# Mutating a minibinder against a cupin domain-containing protein

Our target was a cupin domain-containing protein from Candidatus Microthrix sp.

Target sequence: MYADLVDPPGAEGRKLSLVRYTIAPGAKLVPHVHPGVQMARIESGTLTYTIESGTALVRRAGSTTDEPETGPTTITLEVGDAVIEQDNMVHFGENRSSKELVIIAALLTKDGMKLAEPVTTTSAPD

Starting binder sequence: SARKARLRRLYEQAKALLKRSRKNGGTPSPADLAEMARLGKEIAKTFTEKEVDDYAAEHNVMPPYMDGFGAGFAFID

Predicted complex (target, then binder):
Amino acid sequence: MYADLVDPPGAEGRKLSLVRYTIAPGAKLVPHVHPGVQMARIESGTLTYTIESGTALVRRAGSTTDEPETGPTTITLEVGDAVIEQDNMVHFGENRSSKELVIIAALLTKDGMKLAEPVTTTSAPD
Amino acid sequence: SARKARLRRLYEQAKALLKRSRKNGGTPSPADLAEMARLGKEIAKTFTEKEVDDYAAEHNVMPPYMDGFGAGFAFID
């Protein structure tokens, strides 16, 4: 955690967080959601980014335009690319390269909750 | 517990290999890549999914993926 602020002005009940993710070569994250919004930017390496459901906004390096990406889809995010993820969007990332992947992220999430929540199927006996 | 301490040491070993790669622009040596893969496989073989999930939630790490993909590591600094 680089920085955080509980109850920002105009967003009381939320926590603003600035974090650095470091993803080893070959790592694949479990599908998850955030309890709020995440903005993330690729600082090093390459992210293979899968949206299972919902829409992310992607801003490619050097662009001033956000492009919607609606799941199910898989895209590649390179250094300088950014993505905005809504709280109901199910997604995961993978580092398919041999280089460390570094992501800087800002999150505005419900206070008292973890930054990410793995997606589980609603339990019913089968 | 002794199991939790062993799991922590395996994750810390993987984290150290990843940090070492930064001397080479974030690219681990072939030997270090192989060792990270070995550590992930050892975690998947030795610990239950619940043990790994509980550790990951407590320590801001992501569990190795266990169902036919290669194991991997992710950390929040």

None of these binders was made or tested at the bench; both the structures and the binding effects are predictions.

## F73I

Let's begin with F73I. The binder's F73 sat in a loop, where its backbone formed a hydrogen bond with the backbone of target A24.

Binding-wise, the F73I variant was predicted to be severely impaired, so we kept the starting design. No reliable bound arrangement emerged. Why might a side chain matter to a backbone bond? Isoleucine branches right beside the main chain, so it may have reshaped the loop, or the aromatic ring may have supported the binder's own fold.

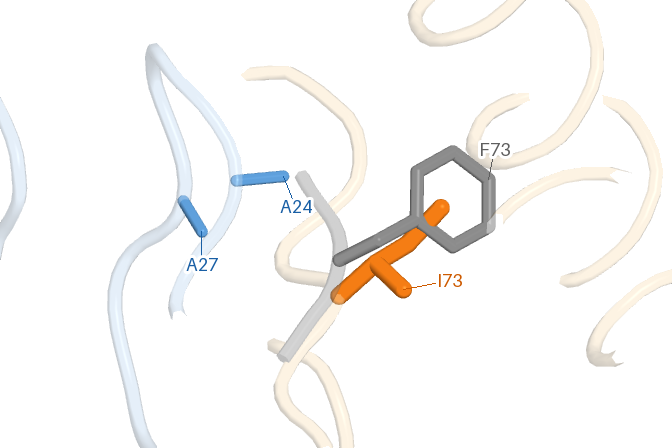
F73I near target A24 and A27, with the old side chain in gray, the new one in orange and target residues in blue. These views use one predicted model apiece and draw its polar contacts as dashes; only those that persist from model to model count as bonds in the text.

## A74H and F75R

Next door, in the binder's third strand, A74H and F75R came together. A74 had rested against target I23, and F75 had paired its backbone with target T22.

What followed for predicted binding was a large impairment, and both mutations were dropped. The variant could not be placed on the target with confidence. Histidine may have crowded the nonpolar I23, or arginine may have unsettled the strand, but we cannot separate the two.

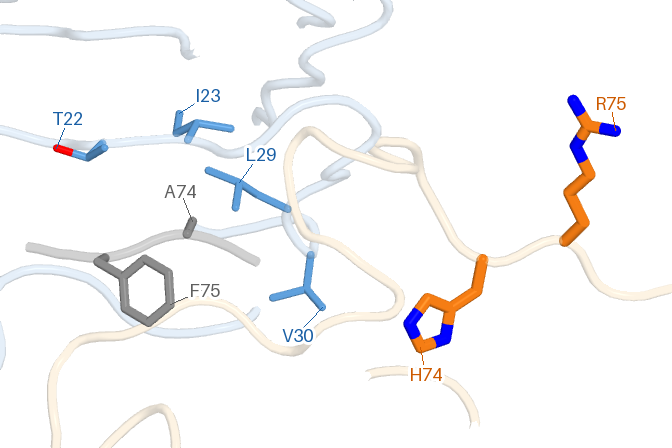
A74H and F75R, overlaid on the earlier design's pose, with target T22, I23, L29 and V30.

## F75H

Now take F75H alone, at that same strand position with its backbone bond to target T22.

The bottom line on F75H was far poorer predicted binding, and phenylalanine stayed. There was no trustworthy complex to inspect. Histidine retains a flat ring but is smaller and more polar, so my inference is that the hydrophobic bulk of phenylalanine helped hold the strand in position.

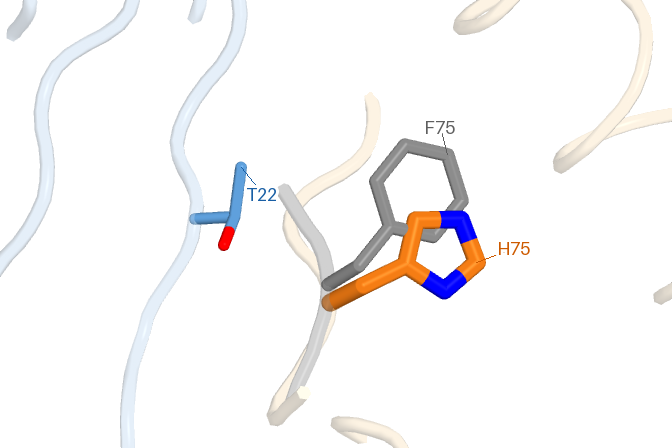
F75H beside target T22.

## R22M

R22M took us to the binder's first helix. R22 had leaned on target E100 and formed a salt bridge with it, while also lying close to the positive charge of target R20.

Given R22M, the binder was expected to bind much worse, so we retained arginine. The model reached no dependable placement. Methionine would remove any repulsion from target R20, but it cannot form a salt bridge, and the attraction to E100 was probably worth more.

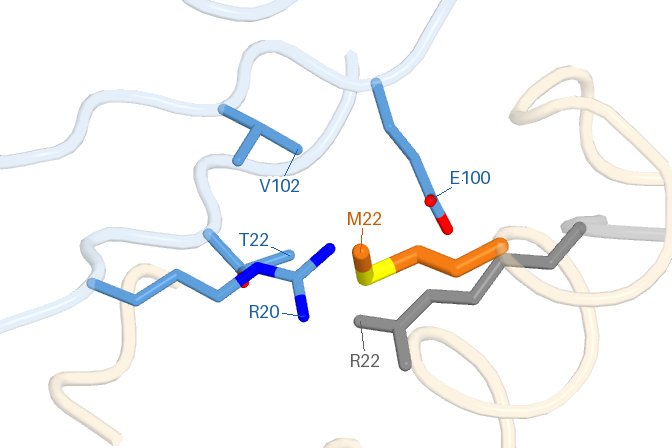
R22M among target R20, T22, E100 and V102.

## G25W and F75H

This variant combined G25W with F75H. The binder's G25, in a loop, had only grazed target K99, while F75 had bonded to the backbone of target T22.

The pair was predicted to bind far less tightly than the best design so far, still the starting sequence, and was set aside. Its bound geometry was uncertain. F75H had done comparable harm alone, so all we learned about tryptophan was that it offered no rescue.

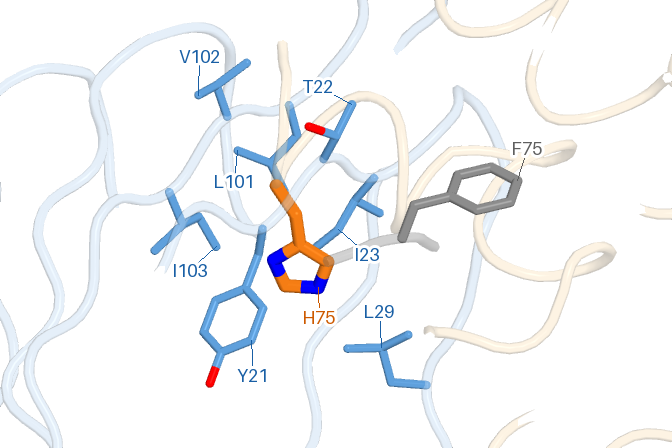
F75H in the double variant, overlaid on the earlier design's pose, with target residues including Y21, T22 and I23.

## T27A and F75H

Here F75H, opposite target T22, was joined by T27A. The binder's T27 was a loop residue in faint contact with target S98 and K99.

The computed outcome for engagement of the target was a heavy loss, and neither mutation was kept. Again we had no credible complex. The histidine could account for that by itself, leaving the effect of alanine unknown.

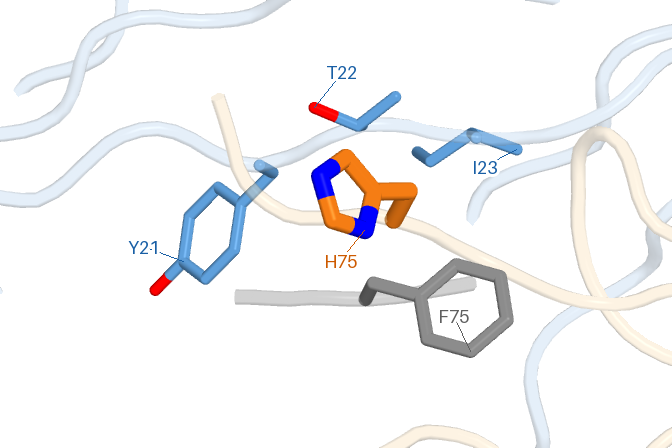
F75H in the variant with T27A, overlaid on the earlier design's pose, with target Y21, T22 and I23.

## Y65E

Turn now to the binder's first strand, where Y65 had lain against target K28. Y65E exchanged its aromatic ring for a flexible, negatively charged side chain.

In terms of predicted binding, the Y65E variant was improved, and it became the best design so far. E65 still touched K28 and now made a backbone hydrogen bond with it too. Nearby, binder M62 gained contact with target Y21.

A glutamate beside a lysine suggests charge attraction, but notice that no salt bridge appeared. The contacts point more toward the strand settling into better alignment with the target, perhaps helped by the opposite charges.

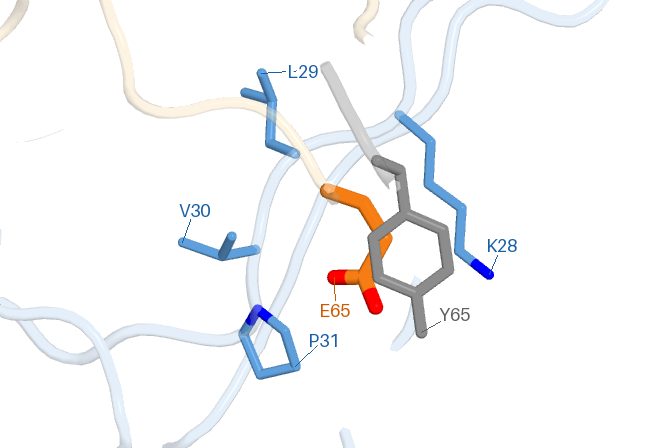
Y65E alongside target K28, L29, V30 and P31.

## T27Y and P64S

With E65 in place, we came to T27Y and P64S. The binder's T27 had brushed target S98 and K99, and P64, in the first strand, had scarcely reached target K28 and V30.

The modelled consequence for binding was a severe impairment, so we stayed with Y65E alone. No convincing bound structure came back. A bulky tyrosine could have disturbed the loop, and losing proline could have changed the strand, but this pair alone could not assign the blame.

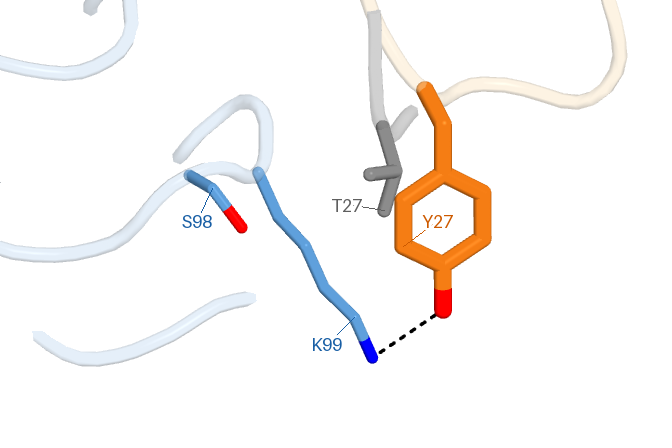
T27Y next to target S98 and K99.

## G72H

G72H added a side chain at a binder loop position that had made only glancing contact with target A27.

The bottom line here was poorer predicted binding, and glycine stayed. Yet H72 pressed against target A27 and K28 and hydrogen-bonded to the K28 backbone. Those added contacts do not explain the result. Glycine can adopt backbone angles that other residues find costly, so the loop may have paid for them in strain.

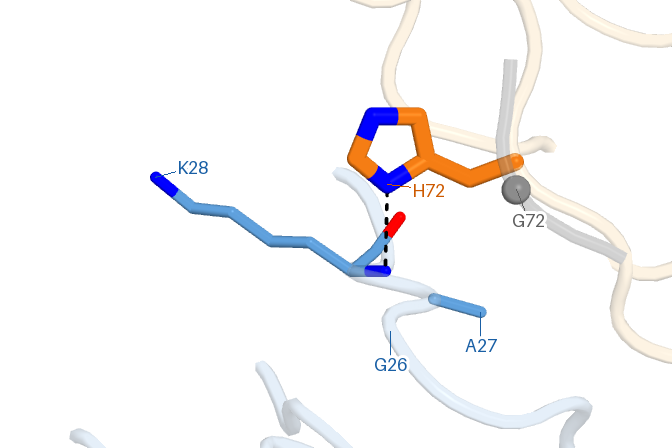
G72H with target G26, A27 and K28.

## E65P and D77N

Next came E65P with D77N. Binder E65 had touched target K28 and bonded to its backbone. D77, the binder's last residue, had made backbone hydrogen bonds with target M1 and R20, a hydrogen bond to T22 and, in the Y65E design, a salt bridge with R20.

Given these mutations, the binder was expected to bind far worse, and we discarded them. Its position on the target was unresolved. Either change is a plausible cause: proline lacks the backbone NH used in strand pairing, and asparagine lacks the charge needed for a salt bridge.

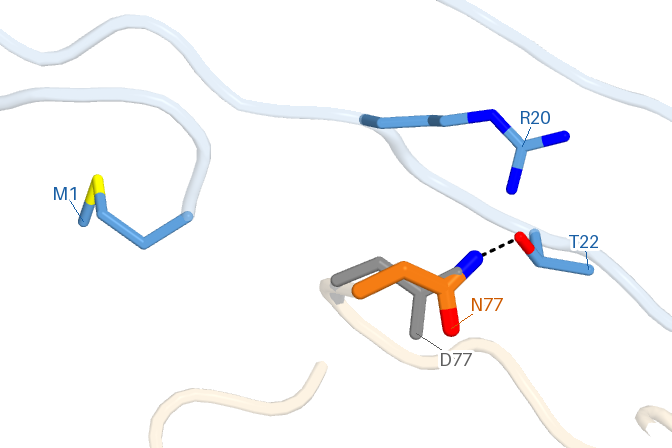
D77N near target M1, R20 and T22.

## T27Y

We then had T27Y by itself, replacing the loop threonine that had lightly touched target S98 and K99.

The T27Y variant was predicted to bind much less tightly than the best design so far, and threonine remained. No reliable complex was found. Tyrosine was therefore enough to explain the earlier loss alongside P64S. So little original contact cannot readily account for this; perhaps the ring did not fit, or threonine helped shape the loop.

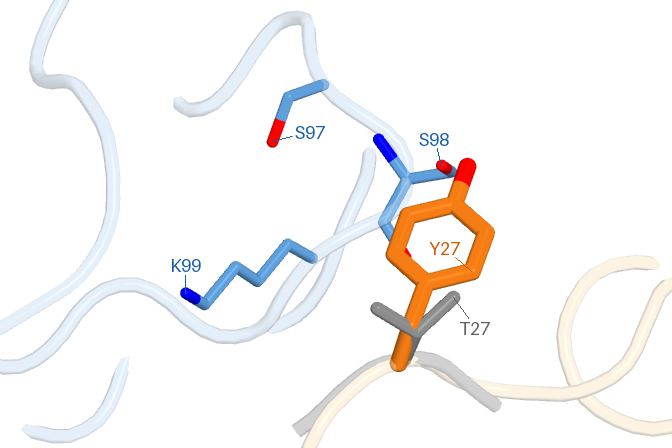
T27Y, overlaid on the earlier design's pose, with target S97, S98 and K99.

## L18V and P64I

Consider L18V with P64I. From the binder's first helix, L18 had nestled against target T22, A24 and E100, whereas P64 had only skimmed target K28 and V30.

The predicted outcome for target engagement was a large loss, and neither mutation went forward. V18 hardly reached leucine's former partners, although I64 now lay against target K28 and binder D77 gained packing against target R20. Valine is shorter than leucine and less comfortable in a helix, which makes it a suspect, but isoleucine may also have contributed.

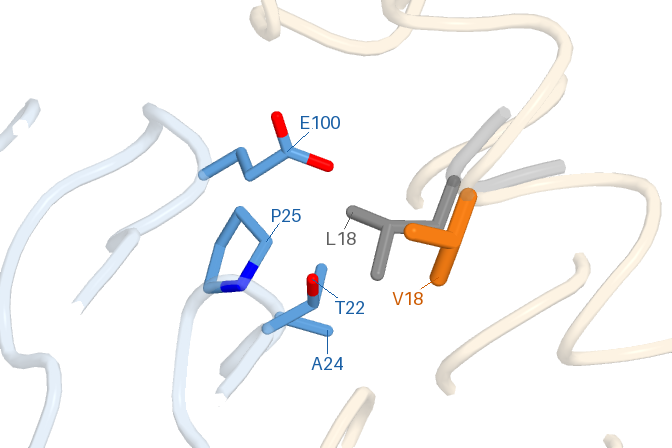
L18V facing target T22, A24, P25 and E100.

## E65W and A74W

E65W and A74W put tryptophan into the binder's first and third strands. E65 had been the backbone partner of target K28, and A74 had sat against target I23.

Binding-wise, this variant was computed to be greatly impaired, so Y65E remained our only mutation. The model gave no firm placement. Tryptophan may have been too large for the space alanine occupied, and at position 65 it restored aromatic bulk where glutamate had outperformed tyrosine. Neither effect was isolated.

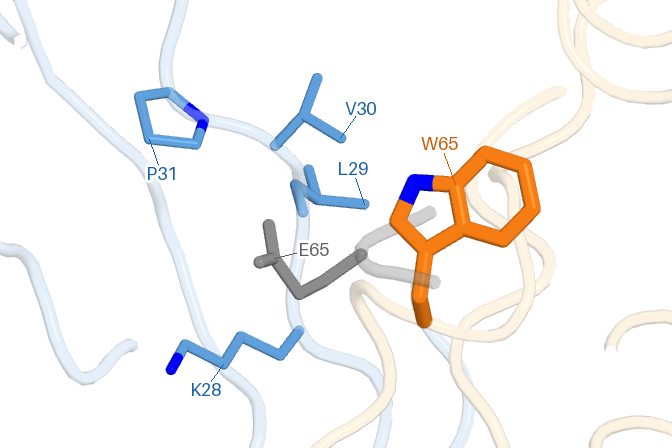
E65W, overlaid on the earlier design's pose, with target K28, L29, V30 and P31.

## L18F and G26P

This variant carried L18F and G26P. Binder L18 had contacted target T22, A24 and E100, and the loop residue G26 had shared a backbone hydrogen bond with E100.

What followed was an impairment in predicted binding, and we left both behind. F18 kept leucine's partners, while P26 preserved the backbone bond and added contact with target K99. Elsewhere, binder A57, M62 and P63 gained contact with target K114, I23 and V30, respectively. The richer interface does not explain the loss, though the larger ring or the stiffer loop might have introduced strain.

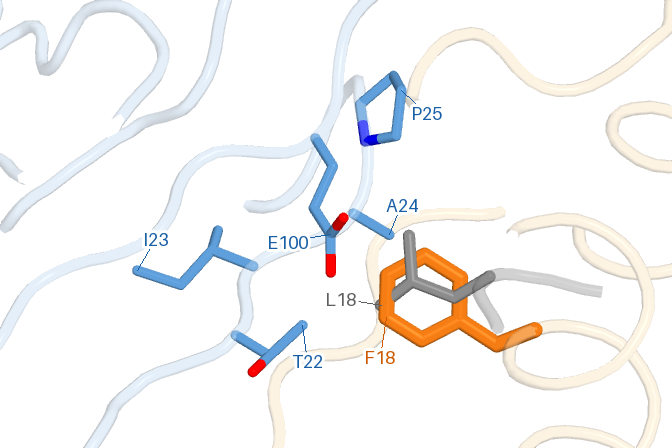
L18F with target T22, I23, A24, P25 and E100.

## A74Y and F75H

Back in the third strand, A74Y accompanied F75H. The binder's alanine had touched target I23, and its phenylalanine had been paired with the backbone of target T22.

The bottom line was much poorer predicted binding, and the pair was rejected. We obtained no dependable view of its contacts. Every variant containing F75H had fared this way, so we cannot say whether tyrosine added crowding of its own.

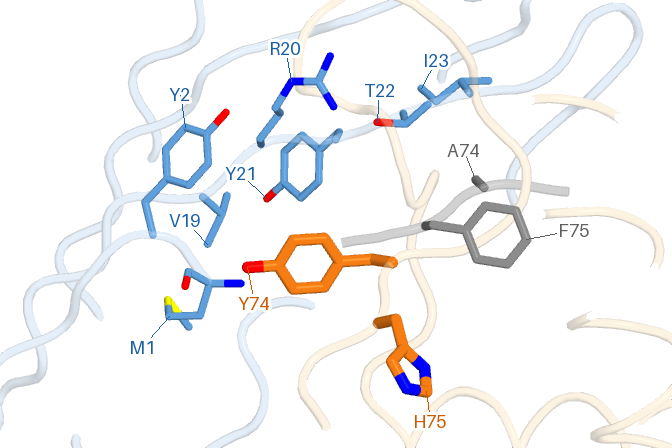
A74Y and F75H, overlaid on the earlier design's pose, with target residues including Y21, T22 and I23.

## L18A and E65D

L18A and E65D each shortened a binder side chain. L18 had reached target T22, A24 and E100, while E65 had both packed and paired with target K28.

With these mutations, the binder was expected to bind far worse, and neither was adopted. Its bound arrangement was too uncertain to read. Alanine probably gave up leucine's packing. Aspartate preserved the negative charge but generally suits strands less well than glutamate, so both could have contributed.

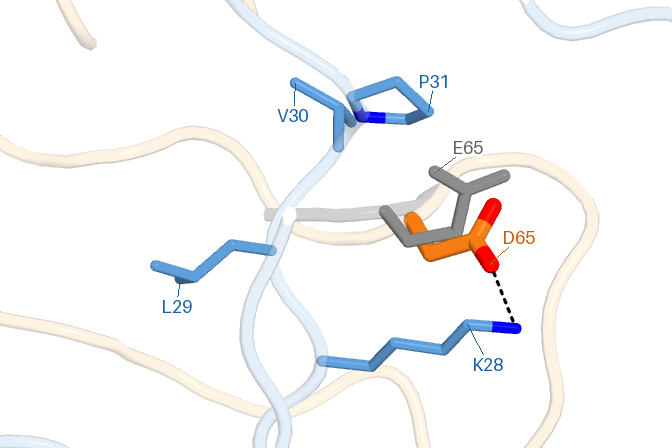
E65D beside target K28, L29, V30 and P31.

## M62I and P64S

Now consider M62I with P64S. The binder's M62, in a loop just before the first strand, had rested on target Y21 and L29. P64 had made only marginal contact with target K28 and V30.

This variant was predicted to bind more tightly than the best design so far, and both mutations were kept. I62 held on to Y21 and L29, S64 now met L29, and binder M66 gained contact with target G26. Binder L18, meanwhile, lost its packing against target T22.

Isoleucine may have offered a more rigid hydrophobic surface, while serine may have freed the strand to settle closer. Neither was tried alone, so the credit belongs to the pair.

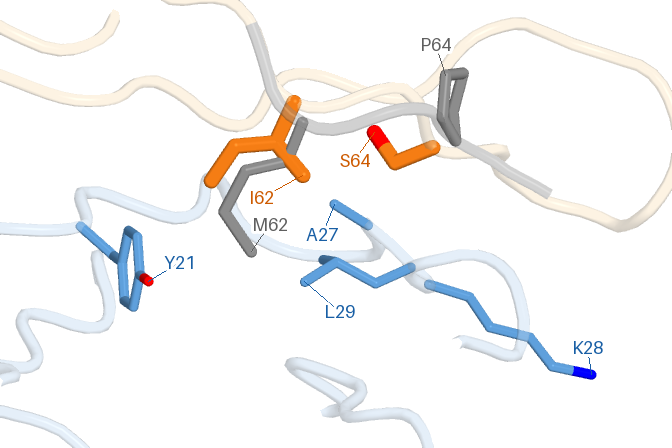
M62I and P64S with target Y21, A27, K28 and L29.

## M62I, P64S and Y65E together

The best design overall carried M62I, P64S and Y65E. It was predicted to bind far better than the starting design, and its interface was modelled with confidence.

Final binder sequence: SARKARLRRLYEQAKALLKRSRKNGGTPSPADLAEMARLGKEIAKTFTEKEVDDYAAEHNVIPSEMDGFGAGFAFID

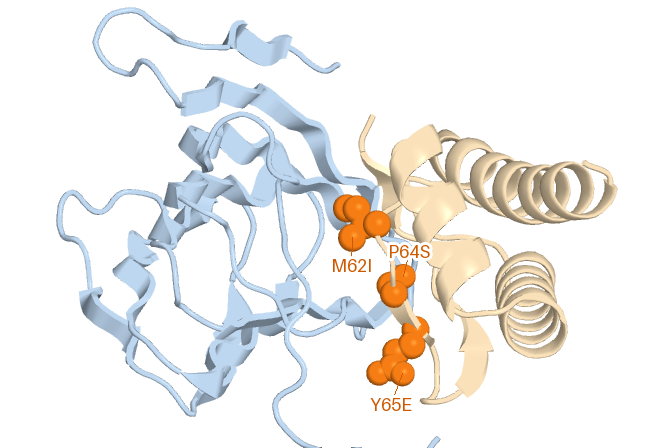
The whole final complex, with the target in pale blue, the binder in pale orange and the side chains changed by M62I, P64S and Y65E as orange spheres.

So what does this target want from a binder? Above all, the predictions favored backbone pairing along its strands. Binder F73, F75 and D77 bonded to the backbone of target A24, T22 and R20, respectively, with D77 also reaching M1. Between them, the small A74 met target I23, and the hydrophobic I76 met V19 and Y21. Phenylalanine was preferred at 73 and 75, even though the bonds there came from the main chain.

Around target K28 and L29, the predictions favored glutamate over tyrosine at binder position 65, and a hydrophobic isoleucine at 62 together with a small serine at 64. Elsewhere they favored opposite charges, with binder R22 against target E100 and, on less direct evidence, binder D77 against target R20. Leucine at 18 covered target A24 and E100, though its replacements were only tried in pairs. Binder G26 bonded to the E100 backbone, and the nonpolar P28 and L33 rested on target P25.

The predictions argued against isoleucine at binder position 73, histidine at 72 or 75, methionine at 22 and tyrosine at 27. Bulky residues at 74 and proline at 65 were also suspect, though never isolated. Extra contacts alone did not ensure better predicted binding: the favored changes improved the fit near target K28 and L29 while preserving the existing backbone pairing and salt bridges.